# A nanobody against a Halomonas DUF3168 protein

A tryptophan, set in a loop between an arginine and a tyrosine, is the landmark of this site on a DUF3168 domain-containing protein from Halomonas. The binder is a 119-residue nanobody. Every structure and every effect on binding described here comes from computation, not experiment.

Target sequence: MSALDLLNNHLAGLPALDGVQRIFYRWYDEDVAQGAPPFLLLRPDGGGIENELMQQPDVRLAVCFDYPHECDAAINAIKDFLIQNHTAPGVCNFEILASPTGPFLLNNERNISQMTVRVWT

Starting nanobody: EVQLLESGGGLVQPGGSLRLSCAASGRTSNIIIMAWFRQAPGKERELVSEINNGGGITYADSVKGRFTISRDNSKNTLYLQMNSLKPEDTAVYYCNAEYQYGNRLNIYWGQGTLVTVSS

Structure prediction before any mutation:
């Protein structure tokens, strides 16, 4: 089970993400188009320690919503949840490497906030 | 405000090699991720590989061990070395960049370069 899957499963049922689509790796124009649902994107951030003995990959989270305050609420709910629930089956720590950034304005005037988490397995 | 121009596509026999280049111009200092995507006829565009500012790299499982992504920051150029090419690698290959500056986040795509792997 990948670090993306472990983190995604850990965030399952978080009320701030009710109705939020889960997307992996990359969004496309249709994902951010007006009228599209909000999403949580999980992608590798390319950092961390990965070898045959240790795997602590970094995962970038991005949330996309119509309004900046929705992004703020969602990304901070994820942050607070991970601080309070920093372990899960197969994970000995979810470490927040960088405080949430954003919200950033996309070309379609939707908003994205981002955060990076190291998954210690 | 970023322009991406791919080159290096062409016709190659199975088992052959090609090197794709993507020259970035414009406000390139704020690009935080560069990537290669591909789209085969009748299929959706898919991630091939990406590289972030910290040098972290991701490959699709279908190309691991055969393709190598690299970046020359002095030339603002992204490369994809494709070895052991298979007919399944036939696609239009697109360069992609994620740009972040101030309160703006933008995604830029190149126009693509065709790779055909055929005997």
């Amino acid at each position: 089970m990948s670090a993306l899957d472990l983190l995604n499963n850990h965030l399952a049922g978080l009320p701030a993400l009710d109705g939020v689509q889960r997307i992996f790796y990359r969004w496309y124009d249709e994902d951010v188009a007006q009228g599209a649902p909000p999403f949580l994107l999980l992608r590798p951030d390319g950092g961390g320690i990965e070898n045959e003995l240790m795997q602590q990959p970094d995962v970038r989270l991005a949330v996309c919503f119509d309004y900046p305050h929705e992004c703020d609420a969602a990304i901070n709910a994820i942050k607070d949840f991970l601080i309070q629930n920093h372990t899960a089956p197969g994970v000995c720590n979810f470490e927040i490497l960088a405080s949430p950034t954003g919200p950033f304005l996309l070309n379609n005037e939707r908003n994205i906030s981002q955060m990076t988490v190291r998954v210690w397995t | 405000e970023v322009q991406l121009l791919e080159s290096g596509g062409g016709l190659v026999q199975p088992g052959g090699s090609l090197r794709l280049s993507c020259a970035a111009s414009g406000r390139t200092s704020n690009i935080i991720i560069m990537a290669w995507f591909r789209q085969a006829p009748g299929k959706e565009r898919e991630l091939v590989s990406e590289i972030n500012n910290g040098g972290g790299i991701t490959y699709a499982d279908s190309v691991k061990g055969r393709f190598t992504i690299s970046r020359d920051n002095s030339k603002n150029t992204l490369y994809l070395q494709m070895n052991s090419l298979k007919p399944e690698d036939t696609a239009v290959y697109y360069c992609n960049a994620e740009y972040q500056y101030g309160n703006r986040l933008n995604i830029y795509w190149g126009q693509g370069t065709l790779v055909t792997v055929s005997s």

Numbering runs sequentially along each chain rather than following an antibody scheme. All substitutions are in the binder, and each round is compared with the current lead, initially the starting nanobody.

## CDR3 and the edge of CDR2

Q: In CDR2, Ile57 grazes target Gly46; in CDR3, Ile107 rests against the landmark, target Trp27. What do p.Ile57Val and p.Ile107Val do?

A: Predicted affinity is essentially unchanged, and the lead stays. Val57 meets target Glu50, and Val107 touches target Arg26 and Trp27. These slightly smaller hydrophobic side chains seem tolerated together.

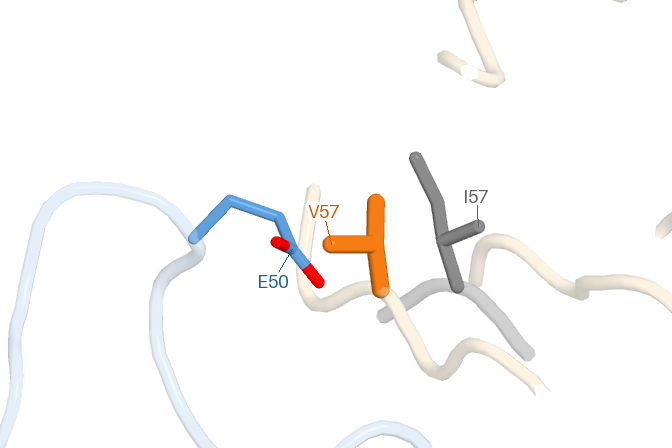
Binder p.Ile57Val near target Glu50, with the old side chain gray, the new one orange and target residues blue. These views use one predicted model apiece and draw its polar contacts as dashes; only those that persist from model to model count as bonds in the text.

Q: CDR3 Glu98 forms salt bridges with target Arg43 and Arg60. Binder Leu105 lies against target Trp27, Phe104 and Leu106, and hydrogen-bonds backbone to backbone with target Leu105. What follows from p.Glu98Lys with p.Leu105Met?

A: The modelled interface deteriorates, and no reliable pose emerges. Lysine facing arginines plausibly causes repulsion, though methionine may contribute.

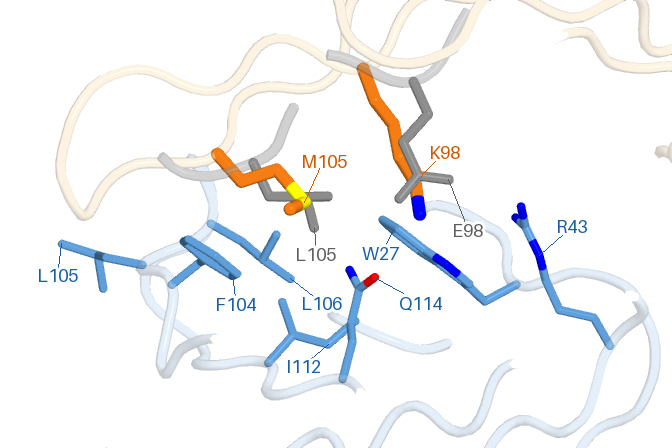
Binder p.Leu105Met and p.Glu98Lys with target Trp27, Arg43, Phe104 and neighbours.

Q: CDR3 Asn103 also hydrogen-bonds backbone to backbone with target Leu105. How does p.Asn103Ser fare?

A: Predicted affinity holds about level, so the lead is retained. Serine keeps the bond, which does not need the asparagine side chain.

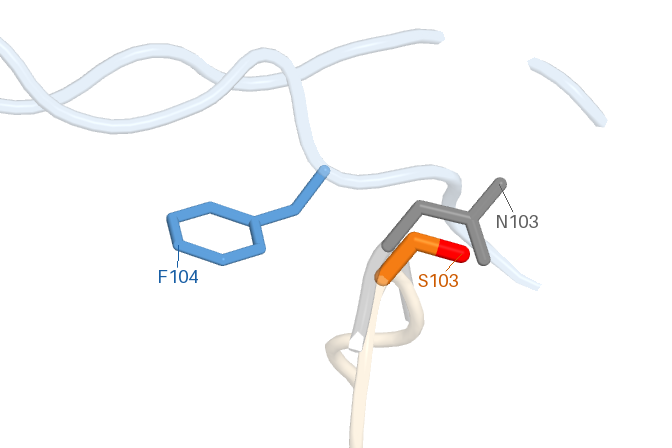
Binder p.Asn103Ser beside target Phe104.

Q: CDR2 Gly56 skims target Gly46, while binder Leu105 sits among target Trp27, Phe104 and Leu106. What about p.Gly56Ser with p.Leu105Gly?

A: Predicted affinity is lower, with no dependable pose. Glycine at 105 probably leaves the hydrophobic patch uncovered, but the serine's share is unknown.

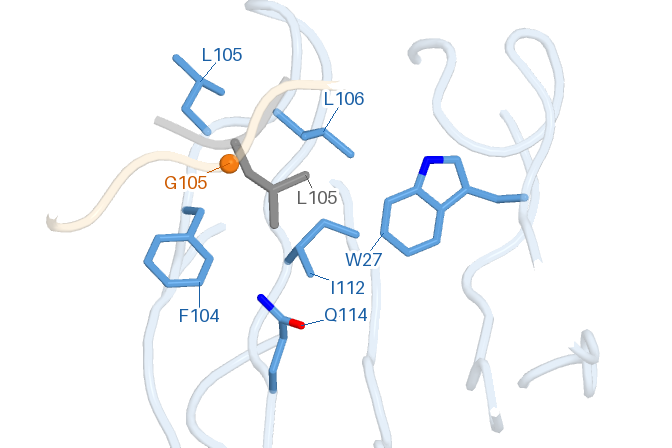
Binder p.Leu105Gly with target Trp27, Phe104, Leu106 and neighbours.

Q: CDR3 Arg104 leans on target Leu105. What is the effect of p.Arg104Ser?

A: The modelled interface deteriorates and the binder's placement becomes uncertain. Serine may be too short to replace arginine's reach, and it lacks the charge.

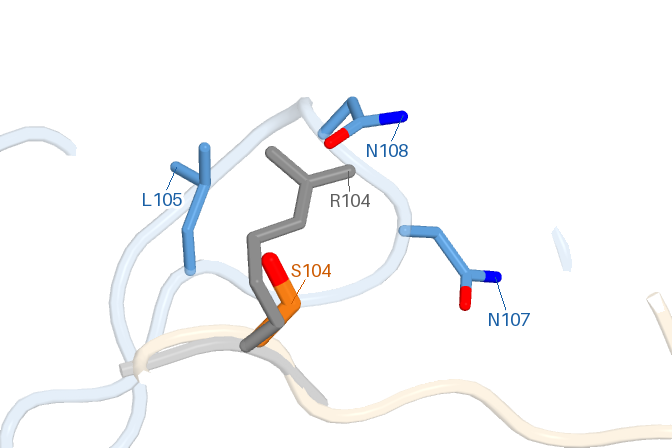
Binder p.Arg104Ser near target Leu105, Asn107 and Asn108.

Q: Binder Asn103 bonds to the backbone of target Leu105, and CDR3 Asn106 brushes target Asn107. What comes of p.Asn103Trp with p.Asn106Leu?

A: Predicted affinity falls, and the pose is unresolved. Since serine is tolerated at 103, tryptophan's bulk is one suspect; losing the polar group at 106 is another.

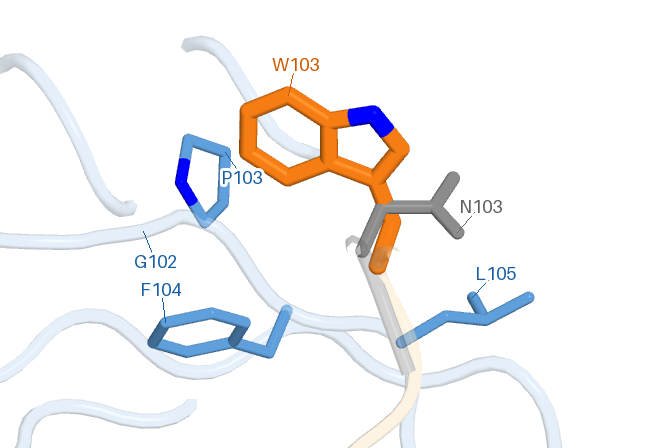
Binder p.Asn103Trp with target Gly102, Pro103, Phe104 and Leu105.

Q: CDR2 Asn52 hydrogen-bonds to the backbone of target Asp45, and binder Arg104 contacts target Leu105. How do p.Asn52Ser and p.Arg104Leu perform?

A: The pair gives lower predicted affinity and no trustworthy pose. Position 104 may need arginine's length or charge, as the earlier serine suggests, but shortening residue 52 could also cost a hydrogen bond.

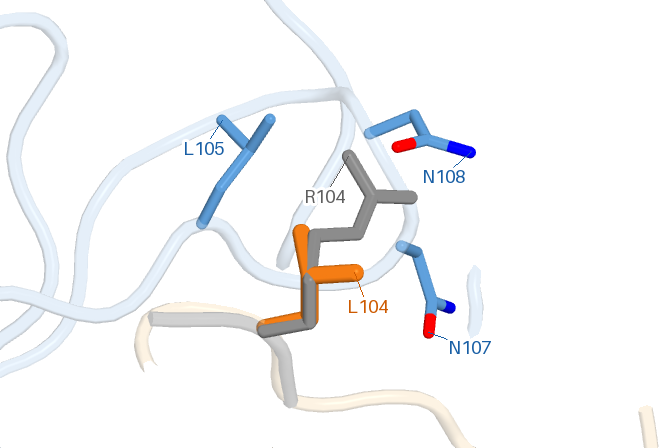
Binder p.Arg104Leu near target Leu105, Asn107 and Asn108.

Q: Binder Leu105 covers target Trp27, Phe104 and Leu106. What does p.Leu105Thr do alone?

A: The modelled interface deteriorates, leaving the pose in doubt. Smaller, polar threonine probably covers this greasy patch poorly.

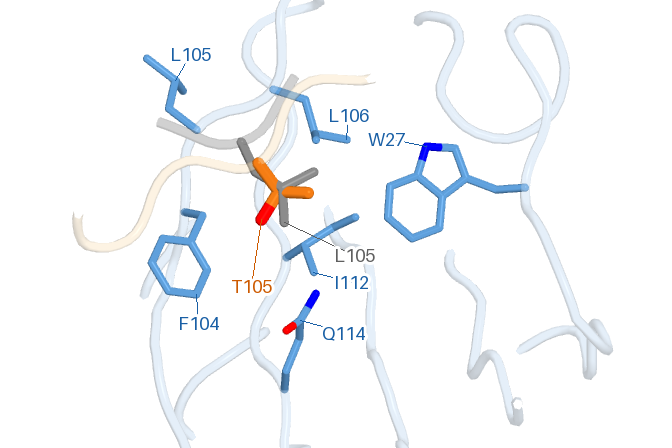
Binder p.Leu105Thr laid onto the earlier design's pose, with target Trp27, Phe104, Leu106 and neighbours.

## The target's arginines and aromatic rings

Q: CDR2 Glu50 forms a salt bridge with target Arg43, and CDR3 Gln100 lies against target Phe104. What happens with p.Glu50Tyr and p.Gln100Phe?

A: Predicted affinity drops, and no convincing pose is found. Tyrosine cannot supply the salt bridge, a likely cost, although phenylalanine might also crowd the site.

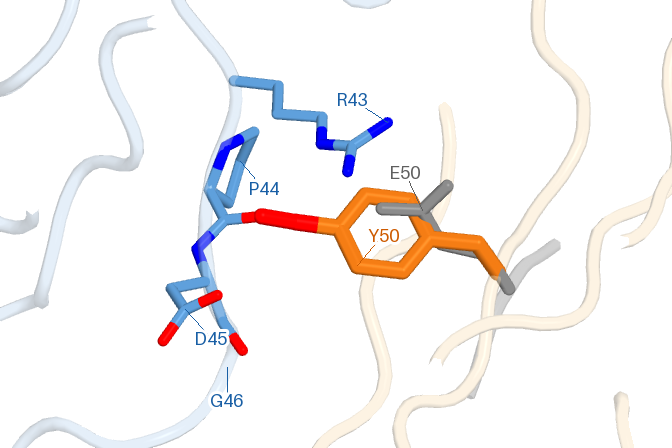
Binder p.Glu50Tyr with target Arg43, Pro44, Asp45 and Gly46.

Q: Binder Glu98 pairs with target Arg43 and Arg60, while binder Asn106 lightly touches target Asn107. What results from p.Glu98Asn with p.Asn106Tyr?

A: The modelled interface deteriorates, without a settled pose. Both variants lacking the acid at 98 fare poorly, suggesting that its charge matters, but each carries a second substitution.

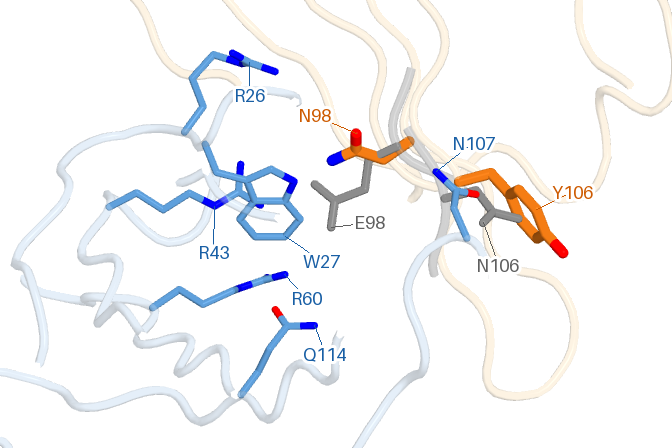
Binder p.Glu98Asn and p.Asn106Tyr with target Arg43, Arg60, Asn107 and neighbours.

Q: Binder Leu105 and Ile107 both contact target Trp27, with the leucine also reaching target Phe104 and Leu106. What do p.Leu105Ile and p.Ile107Asn bring?

A: Predicted affinity is higher, and this becomes the current lead. Ile105 keeps the backbone bond and touches target Trp27, Phe104 and Ile112. Binder Asn107 still lies against target Trp27 and now hydrogen-bonds to its backbone, as does framework Trp109. Binder Arg104 gains a salt bridge with target Glu109. Hydrophobic cover plus new polar bonds may explain the gain, though neither substitution is isolated.

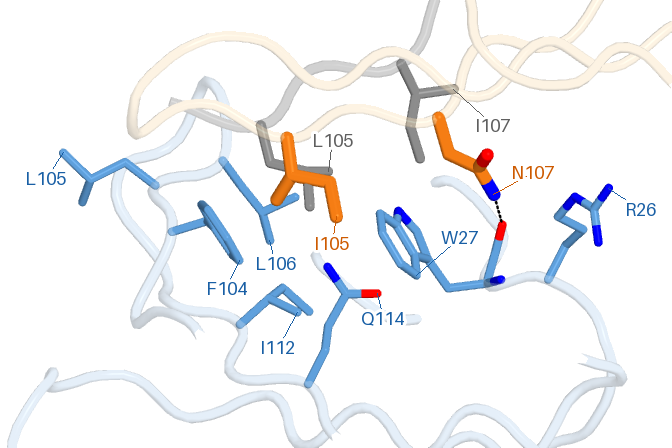
Binder p.Leu105Ile and p.Ile107Asn with target Trp27, Phe104, Ile112 and neighbours.

## CDR2 and the target's glycine-rich loop

Q: CDR2 Tyr59 makes only glancing contact with target Glu50. What does p.Tyr59Trp change?

A: The modelled interface improves, and the substitution is carried forward. Trp59 lies along target Glu50, Asn51 and Glu52, with backbone-to-backbone hydrogen bonds to target Asn51 and Leu53. Binder Ile57 now meets target Glu50, binder Glu98 reaches target Arg26, and binder Asn52 bonds to the backbone of target Gly46. The larger ring probably helps settle the two backbones side by side.

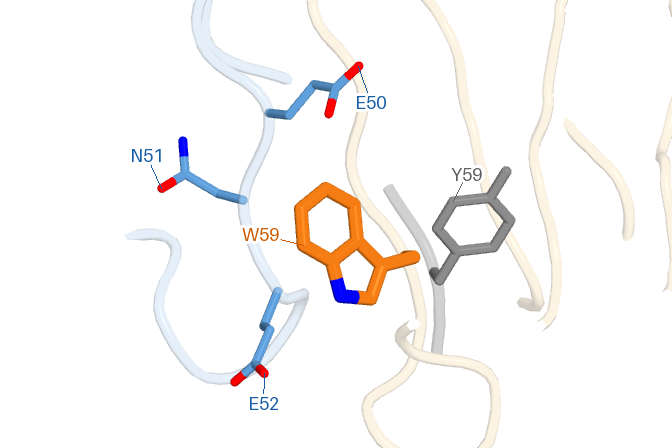
Binder p.Tyr59Trp with target Glu50, Asn51 and Glu52.

Q: Binder Asn52 bonds to the backbone of target Gly46, and binder Gly56 just reaches target Gly48. How do p.Asn52Lys and p.Gly56Leu fare?

A: Predicted affinity is much lower. Lys52 forms a salt bridge with target Asp45 and Leu56 skims target Gly46 and Gly47, but the pose shifts. Framework Phe37 loses target Tyr25 and Arg26, while binder Glu50 loses its bridge to Arg26 and sits near the like-charged Asp45. New contacts, including framework Glu44 pairing with target Arg26, apparently cannot offset the displacement.

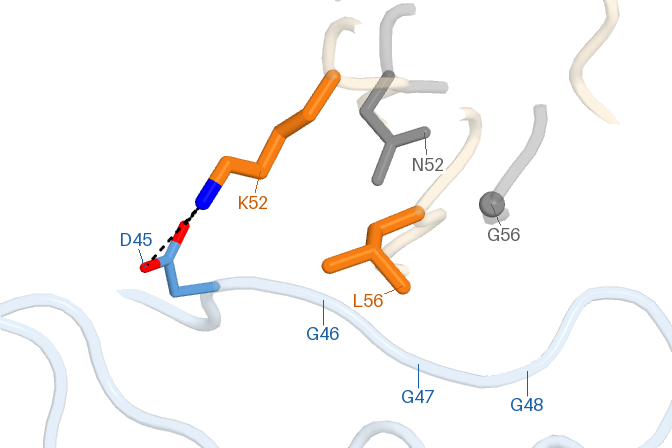
Binder p.Asn52Lys and p.Gly56Leu with target Asp45 and Gly46 to Gly48.

Q: Binder Trp59 lies along target Glu50 to Glu52, and CDR3 Asn96 touches and hydrogen-bonds to target Arg26. What follows from p.Trp59Tyr with p.Asn96Tyr?

A: The modelled interface deteriorates sharply. Tyr59 has no stable contact, Tyr96 touches target Arg26 without the hydrogen bond, and binder Glu50 loses its bridges to target Arg26 and Arg43. Undoing the tryptophan probably accounts for part of this, and bulk at 96 may disturb the charged cluster.

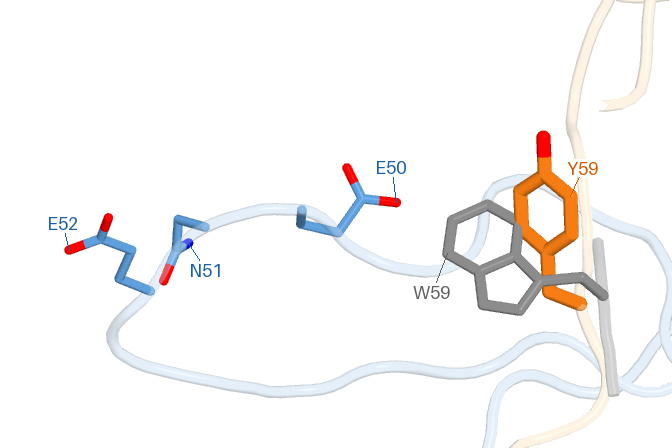
Binder p.Trp59Tyr with target Glu50, Asn51 and Glu52.

Q: CDR1 Ile33 grazes target Arg26 and Arg43, and CDR2 Thr58 now rests on target Leu53. What about p.Ile33Thr with p.Thr58Val?

A: Predicted affinity rises, making this the current lead. Thr33 remains peripheral, while Val58 contacts target Leu53 and Gln56. Swapping a hydroxyl for a methyl plausibly suits the leucine, but either substitution could contribute.

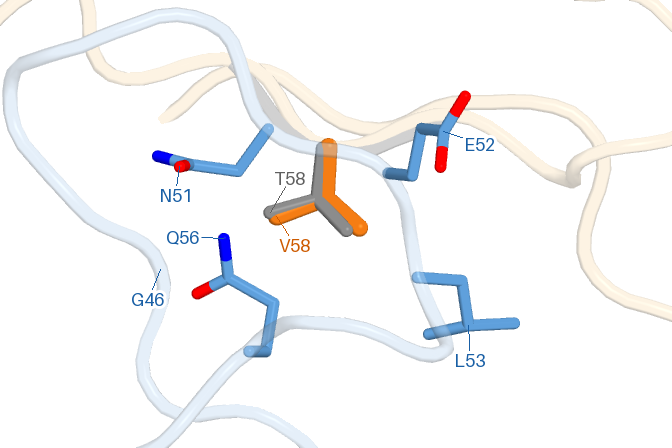
Binder p.Thr58Val with target Leu53, Gln56 and neighbours.

Q: Binder Thr33 brushes target Arg26 and Arg43, and binder Gly56 skims target Gly47 and Gly48. What do p.Thr33Asn and p.Gly56Thr do?

A: Predicted affinity is far lower. Asn33 stays peripheral and Thr56 presses on target Gly46. Binder Ile57 loses target Glu50 and its backbone bond to target Asn51, and binder Val58 leaves target Leu53. A side chain at 56 may pry the chains apart, which fits the serine and leucine variants, though none isolates it.

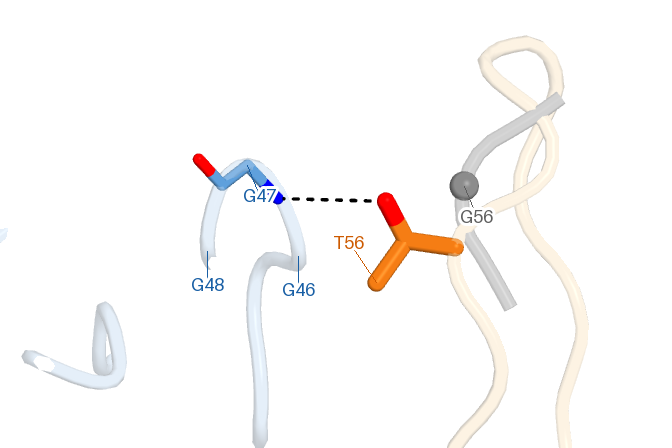
Binder p.Gly56Thr with target Gly46, Gly47 and Gly48.

Q: Binder Val58 contacts target Leu53 and Gln56, and binder Trp59 lies along target Glu50 to Glu52. What is the effect of p.Val58Thr with p.Trp59Tyr?

A: The modelled interface deteriorates greatly, with no credible pose. Restoring both starting residues probably removes support for the backbone pairing.

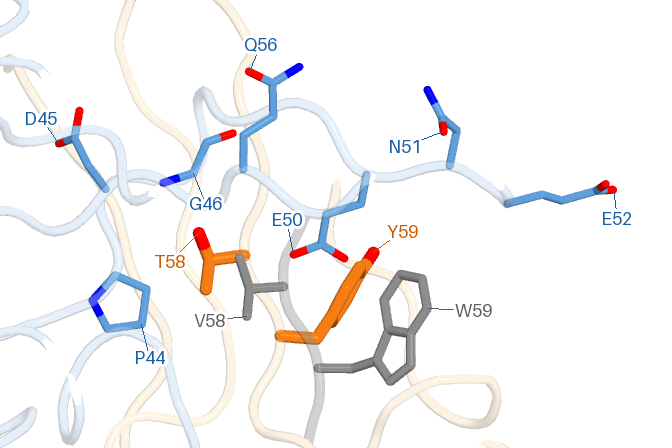
Binder p.Val58Thr and p.Trp59Tyr with target Glu50, Asn51, Glu52, Gln56 and neighbours.

## The whole interface

The best design carries p.Ile33Thr, p.Thr58Val, p.Tyr59Trp, p.Leu105Ile and p.Ile107Asn. Its interface is confidently modelled, and its predicted affinity is far higher than at the start.

Final nanobody: EVQLLESGGGLVQPGGSLRLSCAASGRTSNIITMAWFRQAPGKERELVSEINNGGGIVWADSVKGRFTISRDNSKNTLYLQMNSLKPEDTAVYYCNAEYQYGNRINNYWGQGTLVTVSS

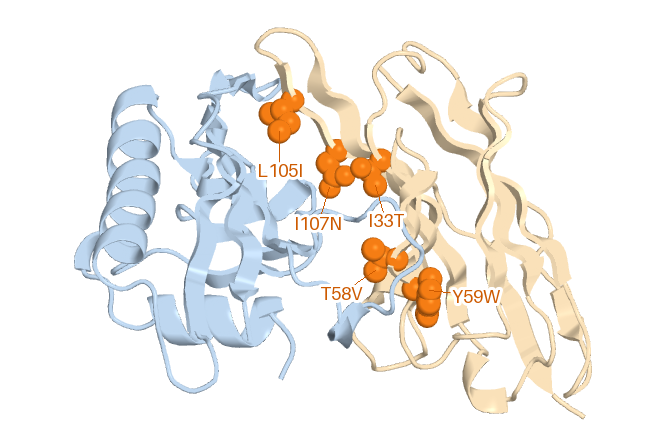
The final complex, with the target pale blue, the binder pale orange and side chains that differ from the start as orange spheres.

Around target Trp27 and Phe104, the predictions favor a sizeable aliphatic residue at binder position 105, with isoleucine there and asparagine at 107 the best pairing tried. They favor arginine at 104, while 103 bonds through its backbone and accepts asparagine or serine. Facing target Arg26 and Arg43, they favor keeping the binder's acidic Glu50 and Glu98 and polar Asn96.

Along target Glu50 to Leu53, the predictions favor tryptophan at binder position 59, the clearest isolated gain, beside valine at 58 (tested together with threonine at 33). They disfavor small or polar residues at 105 and, on evidence from paired substitutions only, removing either acid, replacing binder Asn52 or Asn106, or adding a side chain at binder Gly56.